# Fitting a nanobody to a bacterial DUF4145 protein

A phenylalanine sits on a helix of a bacterial DUF4145 domain-containing protein, an oily ring among arginines and glutamates. This protein is our target, and the binder is a nanobody. All structures and effects here come from computational assessment of the interface, not from experiments.

Target sequence: MAKADYYRNALRLLFILVRGCDPFSDENFPNDVGVFDGEVKLQALDFWIRYPDYLADELLAKYVETGTRRYLDTACRIFDDEEPDLRRVPMLRNYFGAYEPIDTAIAHLKARGLVTPRTKPLGKAANHRDFLVSRSAFELVERIVAELPDFYWYESRVRLVLEMADGRGGGALKQRQHEQKEYHETRRGDLIPTIAERVRKRLADALEAANG

Starting nanobody: EVQLLESGGGLVQPGGSLRLSCAASGFIFFQYAMSWVRQAPGKGPEWVSGIRYFGAFIYYARSVKGRFTISRDNSKNTLYLQMNSLRAEDTAVYYCARNDPFGPVRNLRGGFDYRGQGTLVTVSS

In silico complex, binder last:
Amino acid sequence: MAKADYYRNALRLLFILVRGCDPFSDENFPNDVGVFDGEVKLQALDFWIRYPDYLADELLAKYVETGTRRYLDTACRIFDDEEPDLRRVPMLRNYFGAYEPIDTAIAHLKARGLVTPRTKPLGKAANHRDFLVSRSAFELVERIVAELPDFYWYESRVRLVLEMADGRGGGALKQRQHEQKEYHETRRGDLIPTIAERVRKRLADALEAANG
Amino acid sequence: EVQLLESGGGLVQPGGSLRLSCAASGFIFFQYAMSWVRQAPGKGPEWVSGIRYFGAFIYYARSVKGRFTISRDNSKNTLYLQMNSLRAEDTAVYYCARNDPFGPVRNLRGGFDYRGQGTLVTVSS
């Protein structure tokens, strides 16, 4: 993997962890200000960032449910900007759904004191990981956005994806993503396919109905 | 429901000081940049100052730089504006504003999605 690729991976995950964390305070961890719970949620949110066509489909579903025009307009902008073709970063299917091996990226963030992964037992279920997020991580994201305006896209996209997540945990988000036939039927080890053509047609129909 | 409740306004003589507070609720406060905006009688709104999440980045309008200090206490969900060396032209209603997270504002000067009802500051002899 090229250096630029894994720095981009680490950066994307950093924005998710920083924006998606809840308040945290513990005197044993004085430099940590947030907690992100957990890895399944991280993978589910990352999928919607990496697959703008699936995100646009979710926005369209939300528009149909709520009538909120901003969701329709944002889905249109995703396609007008050609994001499903230009920004998609394919993910493999594992047993549970879309997956990225994140250990290298997390290790880089940990080595820089930005993020601390913790393994917690969750009954009989597999090990559950959460992530402590440092004050330095918040400050780094702030600096990146303030000094590098092209990176504001990550800030904006992560917040949009978190809005679509609507407070749901990783399991619920993954279940929602499995409701897409193309996602669900992808074999283990294969890349999750695009749905851009189908969503483009649905979007065009929704626009005609909205505009009359 | 997002609520922003300003307090601390009043009448003060030129050269005096005043501290404004803004109590925030209905959202995760530390995840948002915040600003103060003021509106003098008969004028349009004017951005005064902005502060990011933990205060590493702070911005001021040229007219108040060196006299006003913005701060926030994330444990109390509260935004502050310390105003020193007040002048007659600082007379305005001061609004606490949340910066729109979807707005592309590098220095926080625009793009507000919520504001409070405001608190009146009058600087007069």
């Amino acid at each position: 993997m090229a250096k630029a690729d894994y720095y981009r991976n680490a950066l994307r995950l950093l924005f998710i962890l920083v924006r998606g964390c809840d308040p945290f305070s513990d005197e044993n961890f004085p430099n940590d200000v947030g907690v992100f719970d957990g890895e399944v949620k991280l993978q589910a949110l990352d999928f919607w960032i990496r697959y703008p066509d699936y995100l646009a489909d979710e926005l369209l579903a939300k528009y149909v449910e709520t009538g909120t025009r901003r969701y329709l307009d944002t889905a249109c902008r995703i396609f007008d900007d050609e994001e499903p073709d230009l920004r998609r970063v394919p993910m493999l299917r594992n047993y549970f759904g879309a997956y990225e091996p994140i250990d290298t990226a997390i290790a880089h963030l940990k080595a820089r004191g930005l993020v601390t992964p913790r393994t917690k037992p969750l009954g009989k279920a597999a090990n559950h990981r959460d992530f402590l997020v440092s004050r330095s991580a918040f400050e780094l994201v702030e600096r990146i956005v303030a000094e590098l305006p092209d990176f504001y896209w990550y800030e904006s996209r992560v917040r949009l994806v978190l809005e679509m997540a609507d407070g749901r945990g990783g399991g619920a988000l993954k279940q929602r993503q499995h409701e897409q036939k193309e996602y669900h039927e992808t074999r283990r080890g294969d890349l999750i396919p695009t749905i851009a053509e189908r969503v483009r047609k649905r979007l065009a129909d929704a626009l005609e109905a909205a505009n009359g | 429901e997002v609520q922003l409740l300003e307090s601390g306004g009043g009448l003060v003589q030129p050269g005096g000081s005043l501290r404004l507070s803004c109590a925030a609720s209905g959202f995760i406060f530390f995840q948002y940049a915040m600003s103060w905006v003021r509106q003098a009688p008969g004028k349009g709104p004017e951005w005064v100052s902005g502060i990011r999440y933990f205060g590493a980045f702070i911005y001021y309008a040229r007219s108040v730089k060196g006299r006003f200090t913005i701060s926030r206490d994330n444990s109390k969900n509260t935004l502050y504006l310390q105003m020193n060396s007040l002048r007659a032209e600082d007379t305005a209603v001061y609004y606490c504003a949340r910066n729109d997270p979807f707005g592309p504002v590098r220095n926080l000067r625009g793009g507000f999605d919520y504001r409070g009802q405001g608190t009146l500051v009058t600087v007069s002899s």

That ring is the target's Phe138. Numbering runs sequentially along each chain, without an antibody scheme. Every replacement is in the nanobody, and each mutant is compared with the parent sequence, the best design so far.

## 1. p.Phe57Arg/p.Phe102Ile

Phe57 in CDR2 rests against the target's Glu142, Arg143 and Ala146, while Phe102 in CDR3 covers its Arg159 and Leu160. Replacing both is predicted to weaken binding greatly. No reliable pose emerges, perhaps because two broad packing surfaces disappear together.

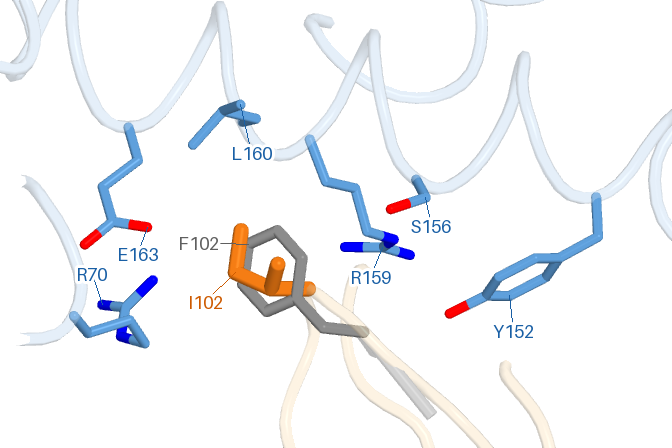
Here p.Phe102Ile appears near target Arg159 and Leu160, with the old side chain gray, the new one orange and target residues blue. These views use one predicted model apiece and draw its polar contacts as dashes; some don't hold up in repeat predictions, and the text doesn't count them.

## 2. p.Ala33Pro/p.Phe57Pro

Ala33 in CDR1 has no lasting target contact, whereas Phe57 lies along the target helix bearing Glu142. The two prolines are predicted to be highly damaging. The nanobody's placement becomes uncertain, possibly through loop distortion or loss of the ring.

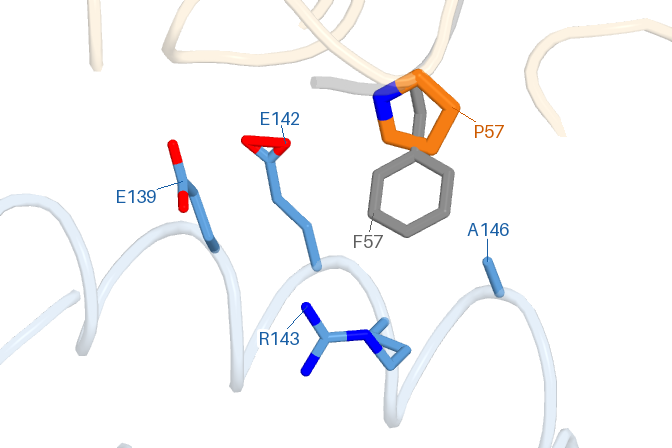
The p.Phe57Pro replacement is overlaid on the parent's pose beside target Glu142, Arg143 and Ala146.

## 3. p.Phe57Asn

This time only the ring against target Glu142, Arg143 and Ala146 changes. Asparagine is predicted to destabilize the complex severely, leaving no dependable pose. A small polar amide probably cannot cover alanine and the carbon stems of charged side chains as a ring does.

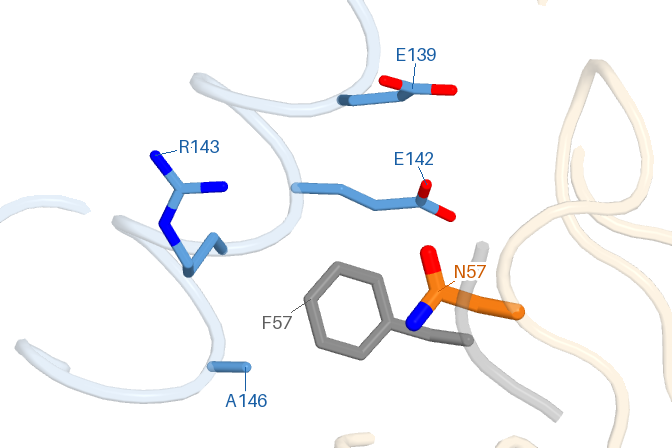
Target Glu142, Arg143 and Ala146 are shown with p.Phe57Asn.

## 4. p.Gln31Val/p.Phe57Asn

Gln31 in CDR1 hydrogen-bonds to the target backbone at Val18, Arg19 and Cys21 and leans on Phe138. Replacing it along with the helix-facing Phe57 is predicted to diminish binding sharply, with no trustworthy pose. Valine's side chain cannot form those bonds, but p.Phe57Asn is very costly alone, so valine's share is unknown.

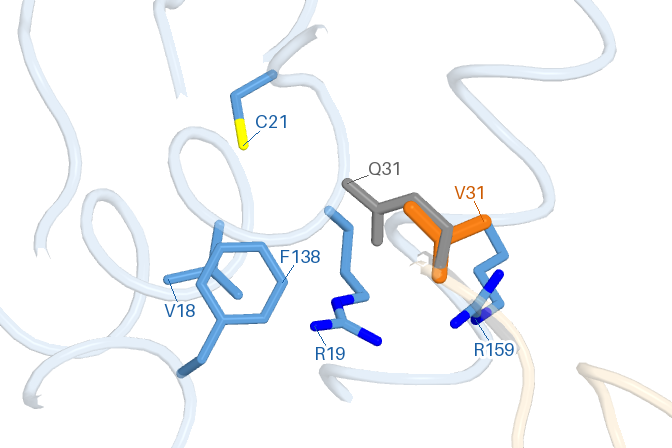
Overlaid on the parent's pose, p.Gln31Val appears with target Val18, Arg19, Cys21 and Phe138.

## 5. p.Pro101Leu

Pro101 in CDR3 touches target Arg159, and its backbone hydrogen-bonds to target Tyr152. Leucine here is predicted to be very damaging. The complex cannot be modelled with confidence, suggesting that proline's rigid ring helps shape this loop.

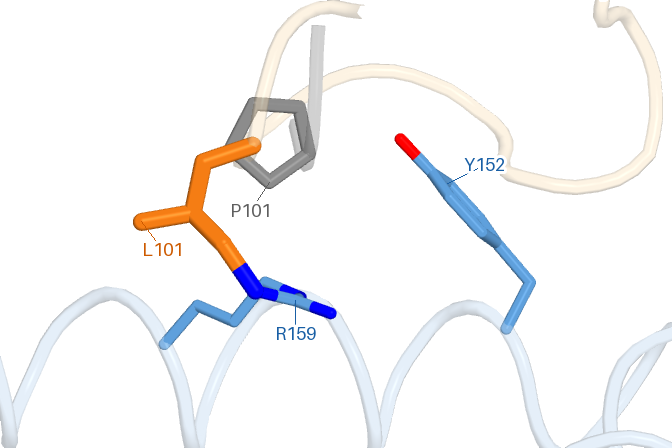
The p.Pro101Leu replacement is drawn with target Tyr152 and Arg159.

## 6. p.Phe54Tyr/p.Ala56Thr

In CDR2, Phe54 nestles against target Val33, Arg135 and Phe138, while Ala56 grazes target Glu139 and Glu142. This mutant is predicted to weaken binding substantially. Without a reliable pose the cause is unclear, though either added hydroxyl might crowd a snug surface.

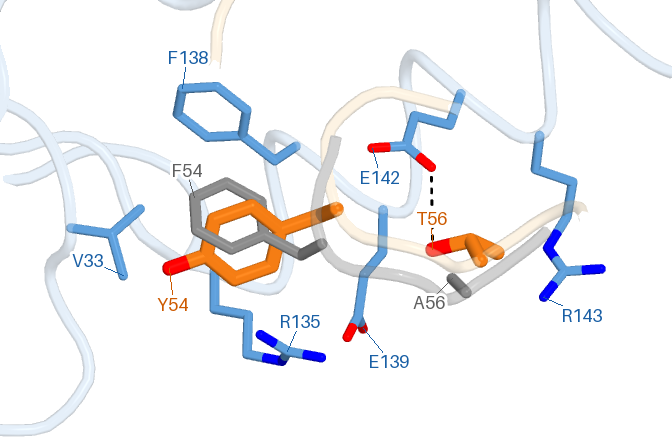
Both p.Phe54Tyr and p.Ala56Thr appear with target Val33, Arg135, Phe138 and Glu139.

## 7. p.Arg52Gly/p.Phe57Tyr

Arg52 in CDR2 lies against target Glu142, which Phe57 also touches along with Arg143 and Ala146. Together, the replacements are predicted to strengthen binding greatly, and this mutant becomes the parent sequence.

Tyr57 keeps the packing against Glu142 and Arg143 and adds a hydrogen bond to target Glu147, while Gly52 hardly reaches Glu142. The new bond may help, as may the room freed by removing arginine, but their effects cannot be separated.

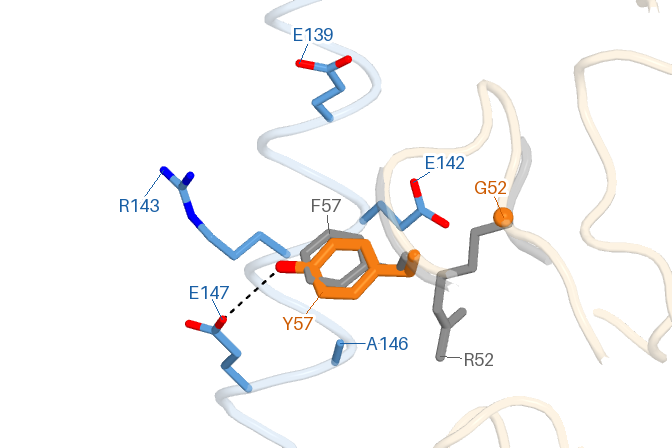
Target Glu142, Arg143 and Glu147 accompany p.Arg52Gly/p.Phe57Tyr.

## 8. p.Tyr32Ile/p.Pro101Ala

Tyr32 in CDR1 only brushes target Arg159, while Pro101 rests on it and bonds to target Tyr152. The pair is predicted to destabilize the complex severely. No convincing pose remains, which again fits a shaping role for proline, although losing Tyr32 could also matter.

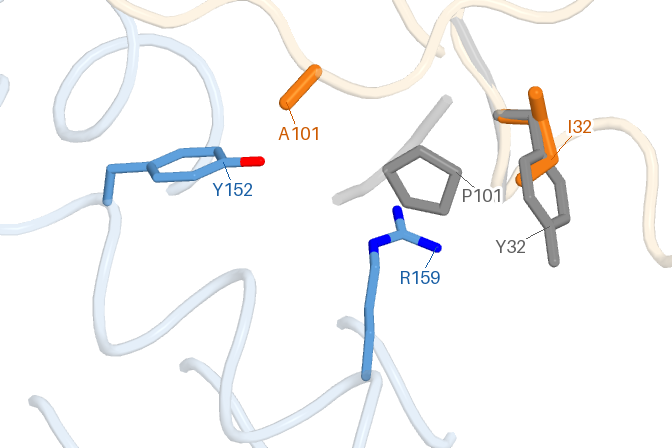
The p.Tyr32Ile/p.Pro101Ala mutant is laid onto the parent's pose near target Tyr152 and Arg159.

## 9. p.Tyr57Val/p.Gly103Pro

Tyr57 engages target Glu142, Arg143 and Glu147, and the backbone of Gly103 in CDR3 bonds to target Tyr152. These replacements are predicted to diminish binding steeply.

Val57 holds only Glu142, despite new helix contacts from neighbouring Ala56. Pro103 loses hold of the target, and Pro101's bond to Tyr152 disappears too. Proline's missing backbone NH and valine's shorter reach are both plausible causes.

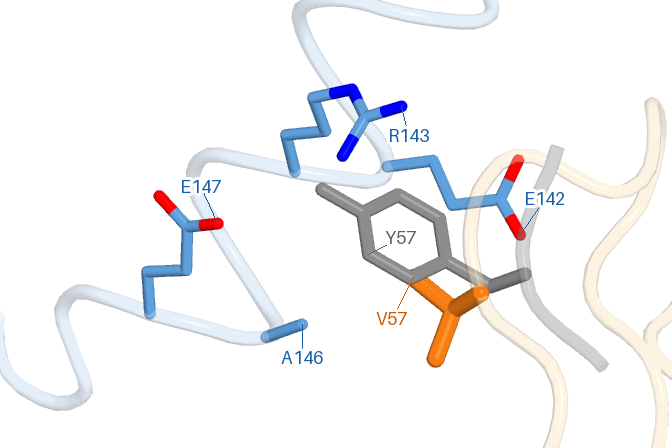
This view shows p.Tyr57Val with target Glu142, Arg143 and Glu147.

## 10. p.Tyr32Phe/p.Tyr57Arg

Tyr32 skims target Arg159, and Tyr57 lies over target Glu142 and Arg143. Changing both is predicted to be highly damaging, and the pose is unresolved. Nearby glutamates might seem to invite arginine, but it may pack poorly or be repelled by Arg143. Tyr32's lost hydroxyl could contribute.

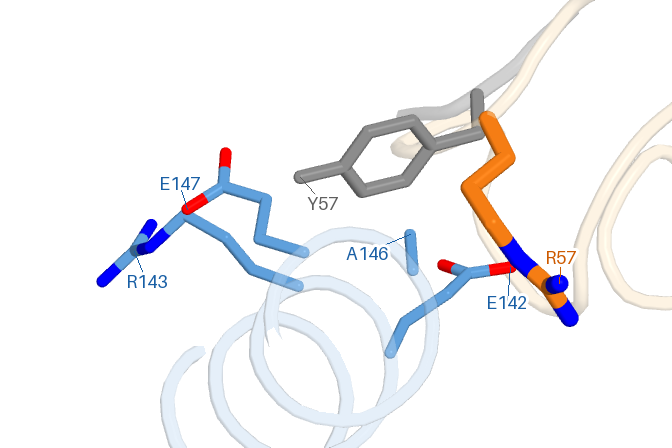
The p.Tyr57Arg replacement appears beside target Glu142, Arg143 and Glu147.

## 11. p.Pro104Asn

In the current parent sequence, Pro104 in CDR3 makes no persistent target contact. Asparagine is predicted to be tolerated, with essentially no change, and is not carried forward. It grazes target Tyr152, and the nanobody's Phe54 gains a backbone bond to target Arg135, apparently without net benefit.

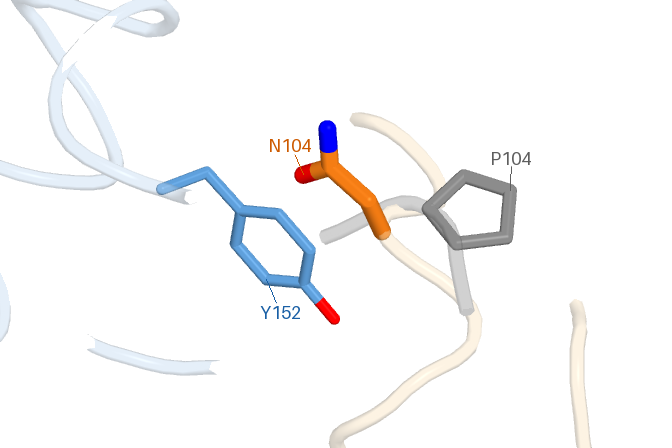
Target Tyr152 is drawn beside p.Pro104Asn.

## 12. p.Ala56Pro/p.Phe102Asn

Ala56 now sits against target Glu139, and Phe102 covers target Arg159 and Leu160. This combination is predicted to weaken binding. Pro56 loses its contact, while Asn102 merely skims Leu160 and nearby target residues. Lost packing at either site could be responsible.

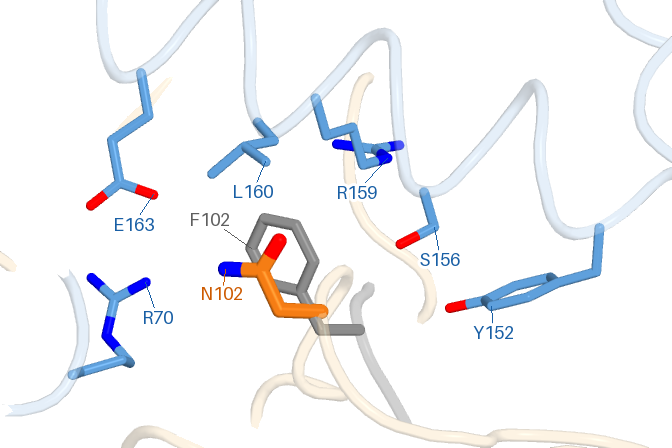
Here p.Phe102Asn is shown with target Tyr152, Ser156, Arg159, Leu160 and Glu163.

## 13. p.Gly52Thr/p.Tyr57Phe

Gly52 scarcely meets target Glu142, while Tyr57 packs there and bonds to target Glu147. The mutant is predicted to diminish binding. Thr52 gains a hydrogen bond to Glu142 and Phe57 reaches target Ala146, but the Glu147 bond goes, as does Ala56's contact with target Glu139. Those losses may outweigh the gains.

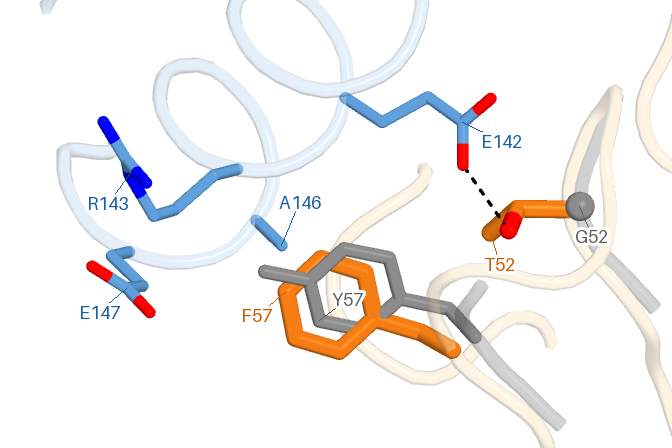
The p.Gly52Thr/p.Tyr57Phe pair appears with target Glu142, Ala146 and Glu147.

## 14. p.Gly103Val

Gly103 meets target Tyr152 through a backbone hydrogen bond. Valine is predicted to stabilize the complex and joins the parent sequence. The bond survives, and neighbouring Pro104 now settles against Tyr152. A branched residue probably restricts the flexible loop in a useful shape while keeping the backbone NH that proline lacks.

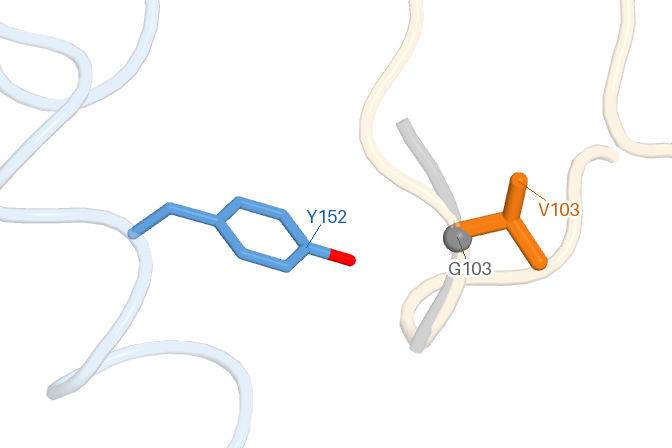
The p.Gly103Val replacement is shown next to target Tyr152.

## 15. p.Tyr57Phe/p.Val105Pro

In this parent sequence, Tyr57 touches target Glu142 and Arg143 but no longer bonds to Glu147. Val105 in CDR3 has no regular partner. Replacing both is predicted to boost binding, and both changes are kept.

Phe57 preserves the packing, and Pro105 adds contact with target Val145 and Tyr152. That new nonpolar contact is a likely contributor, and the hydroxyl may have become dispensable, but neither replacement is tested alone.

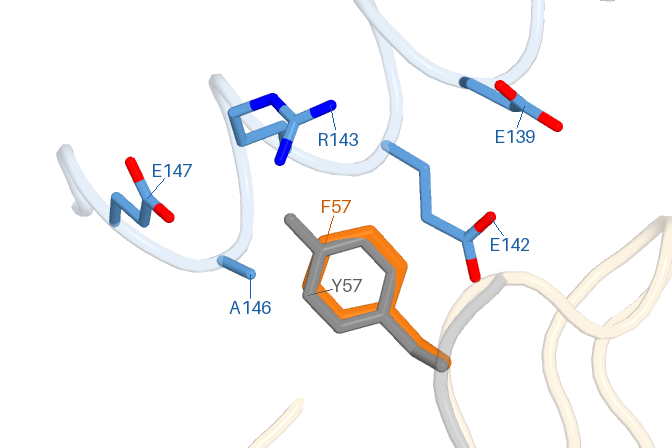
Target Glu142, Arg143 and Glu147 are drawn with p.Tyr57Phe.

## 16. p.Gly52Asn/p.Tyr53Thr

Gly52 lightly contacts target Glu142. Its neighbour Tyr53 lies against target Arg19, Phe138 and Glu142 and hydrogen-bonds to Glu155 and Arg159. The pair is predicted to be tolerated, with little change, so the parent sequence stays. Both new residues touch and hydrogen-bond to Glu142, which may offset the lost tyrosine contacts.

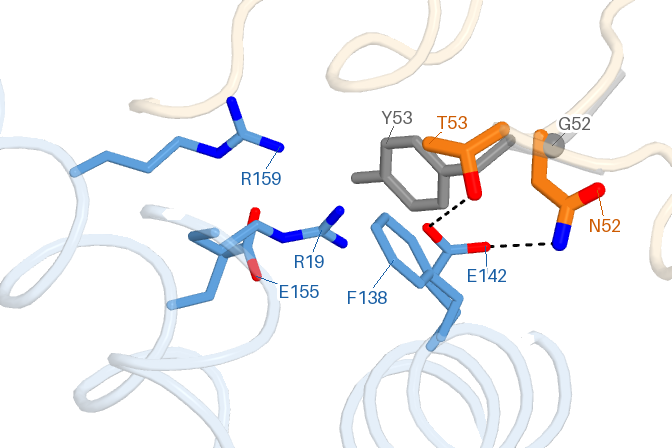
This view shows p.Gly52Asn/p.Tyr53Thr with target Arg19, Phe138, Glu142 and Glu155.

## 17. p.Phe30Tyr/p.Val103Ile

Phe30 in CDR1 fits against the target's Cys21, Asp22, Pro23 and Phe138, and Val103 bonds to its Tyr152. These modest enlargements are predicted to destabilize the complex greatly.

Ile103 keeps the backbone bond. Tyr30 gains one to the backbone of target Val33 but leaves Cys21 and Asp22. Meanwhile, Gln31 loses its bonds to the target backbone at Arg19 and Cys21, and Tyr53 its bond to target Arg159. The hydroxyl may displace CDR1, though isoleucine cannot be cleared.

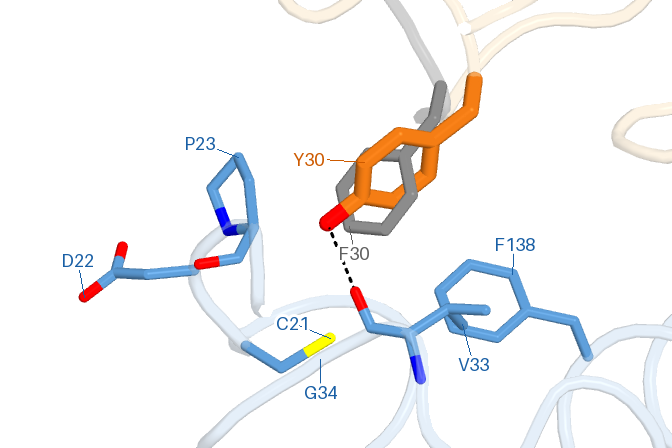
The p.Phe30Tyr replacement appears with target Cys21, Asp22, Pro23, Val33 and Phe138.

## What this target wants

The best design is mutant 15, which is predicted to strengthen binding greatly over the start and has a confidently modelled interface. With position 57 back to phenylalanine, its net change is p.Arg52Gly/p.Gly103Val/p.Val105Pro.

Final nanobody: EVQLLESGGGLVQPGGSLRLSCAASGFIFFQYAMSWVRQAPGKGPEWVSGIGYFGAFIYYARSVKGRFTISRDNSKNTLYLQMNSLRAEDTAVYYCARNDPFVPPRNLRGGFDYRGQGTLVTVSS

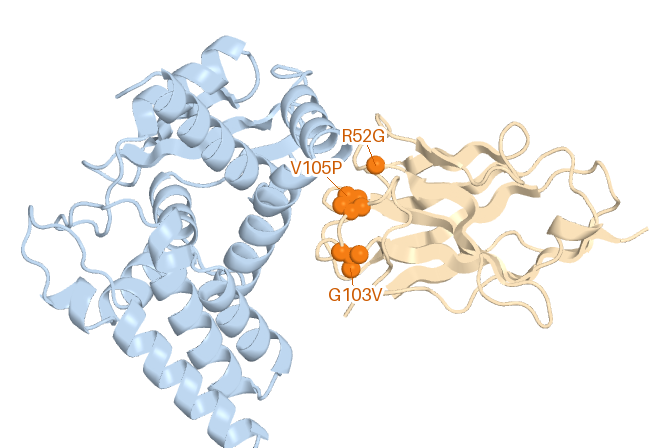
The final complex shows the target in pale blue and the nanobody in pale orange, with side chains that differ from the start as orange spheres.

The predictions favor keeping the nanobody's Phe30 and Phe54 around target Phe138, with Gln31 bonding to the nearby target backbone and Phe102 over target Arg159 and Leu160, although these positions change only in pairs. They favor an aromatic ring at nanobody position 57, against target Glu142 and Arg143. Positions 52 and 53 allow some choice, since glycine with tyrosine and asparagine with threonine fare alike.

Around target Tyr152, the preferred CDR3 has Pro101, Val103 and Pro105, probably for a firm shape with its backbone bonds intact. The predictions argue against replacing Pro101 or removing the ring at 57 and, less certainly, against proline at 103 or hydroxyls on Phe30 and Phe54. An extra hydrogen bond is no guarantee of predicted improvement when existing contacts are lost along the way.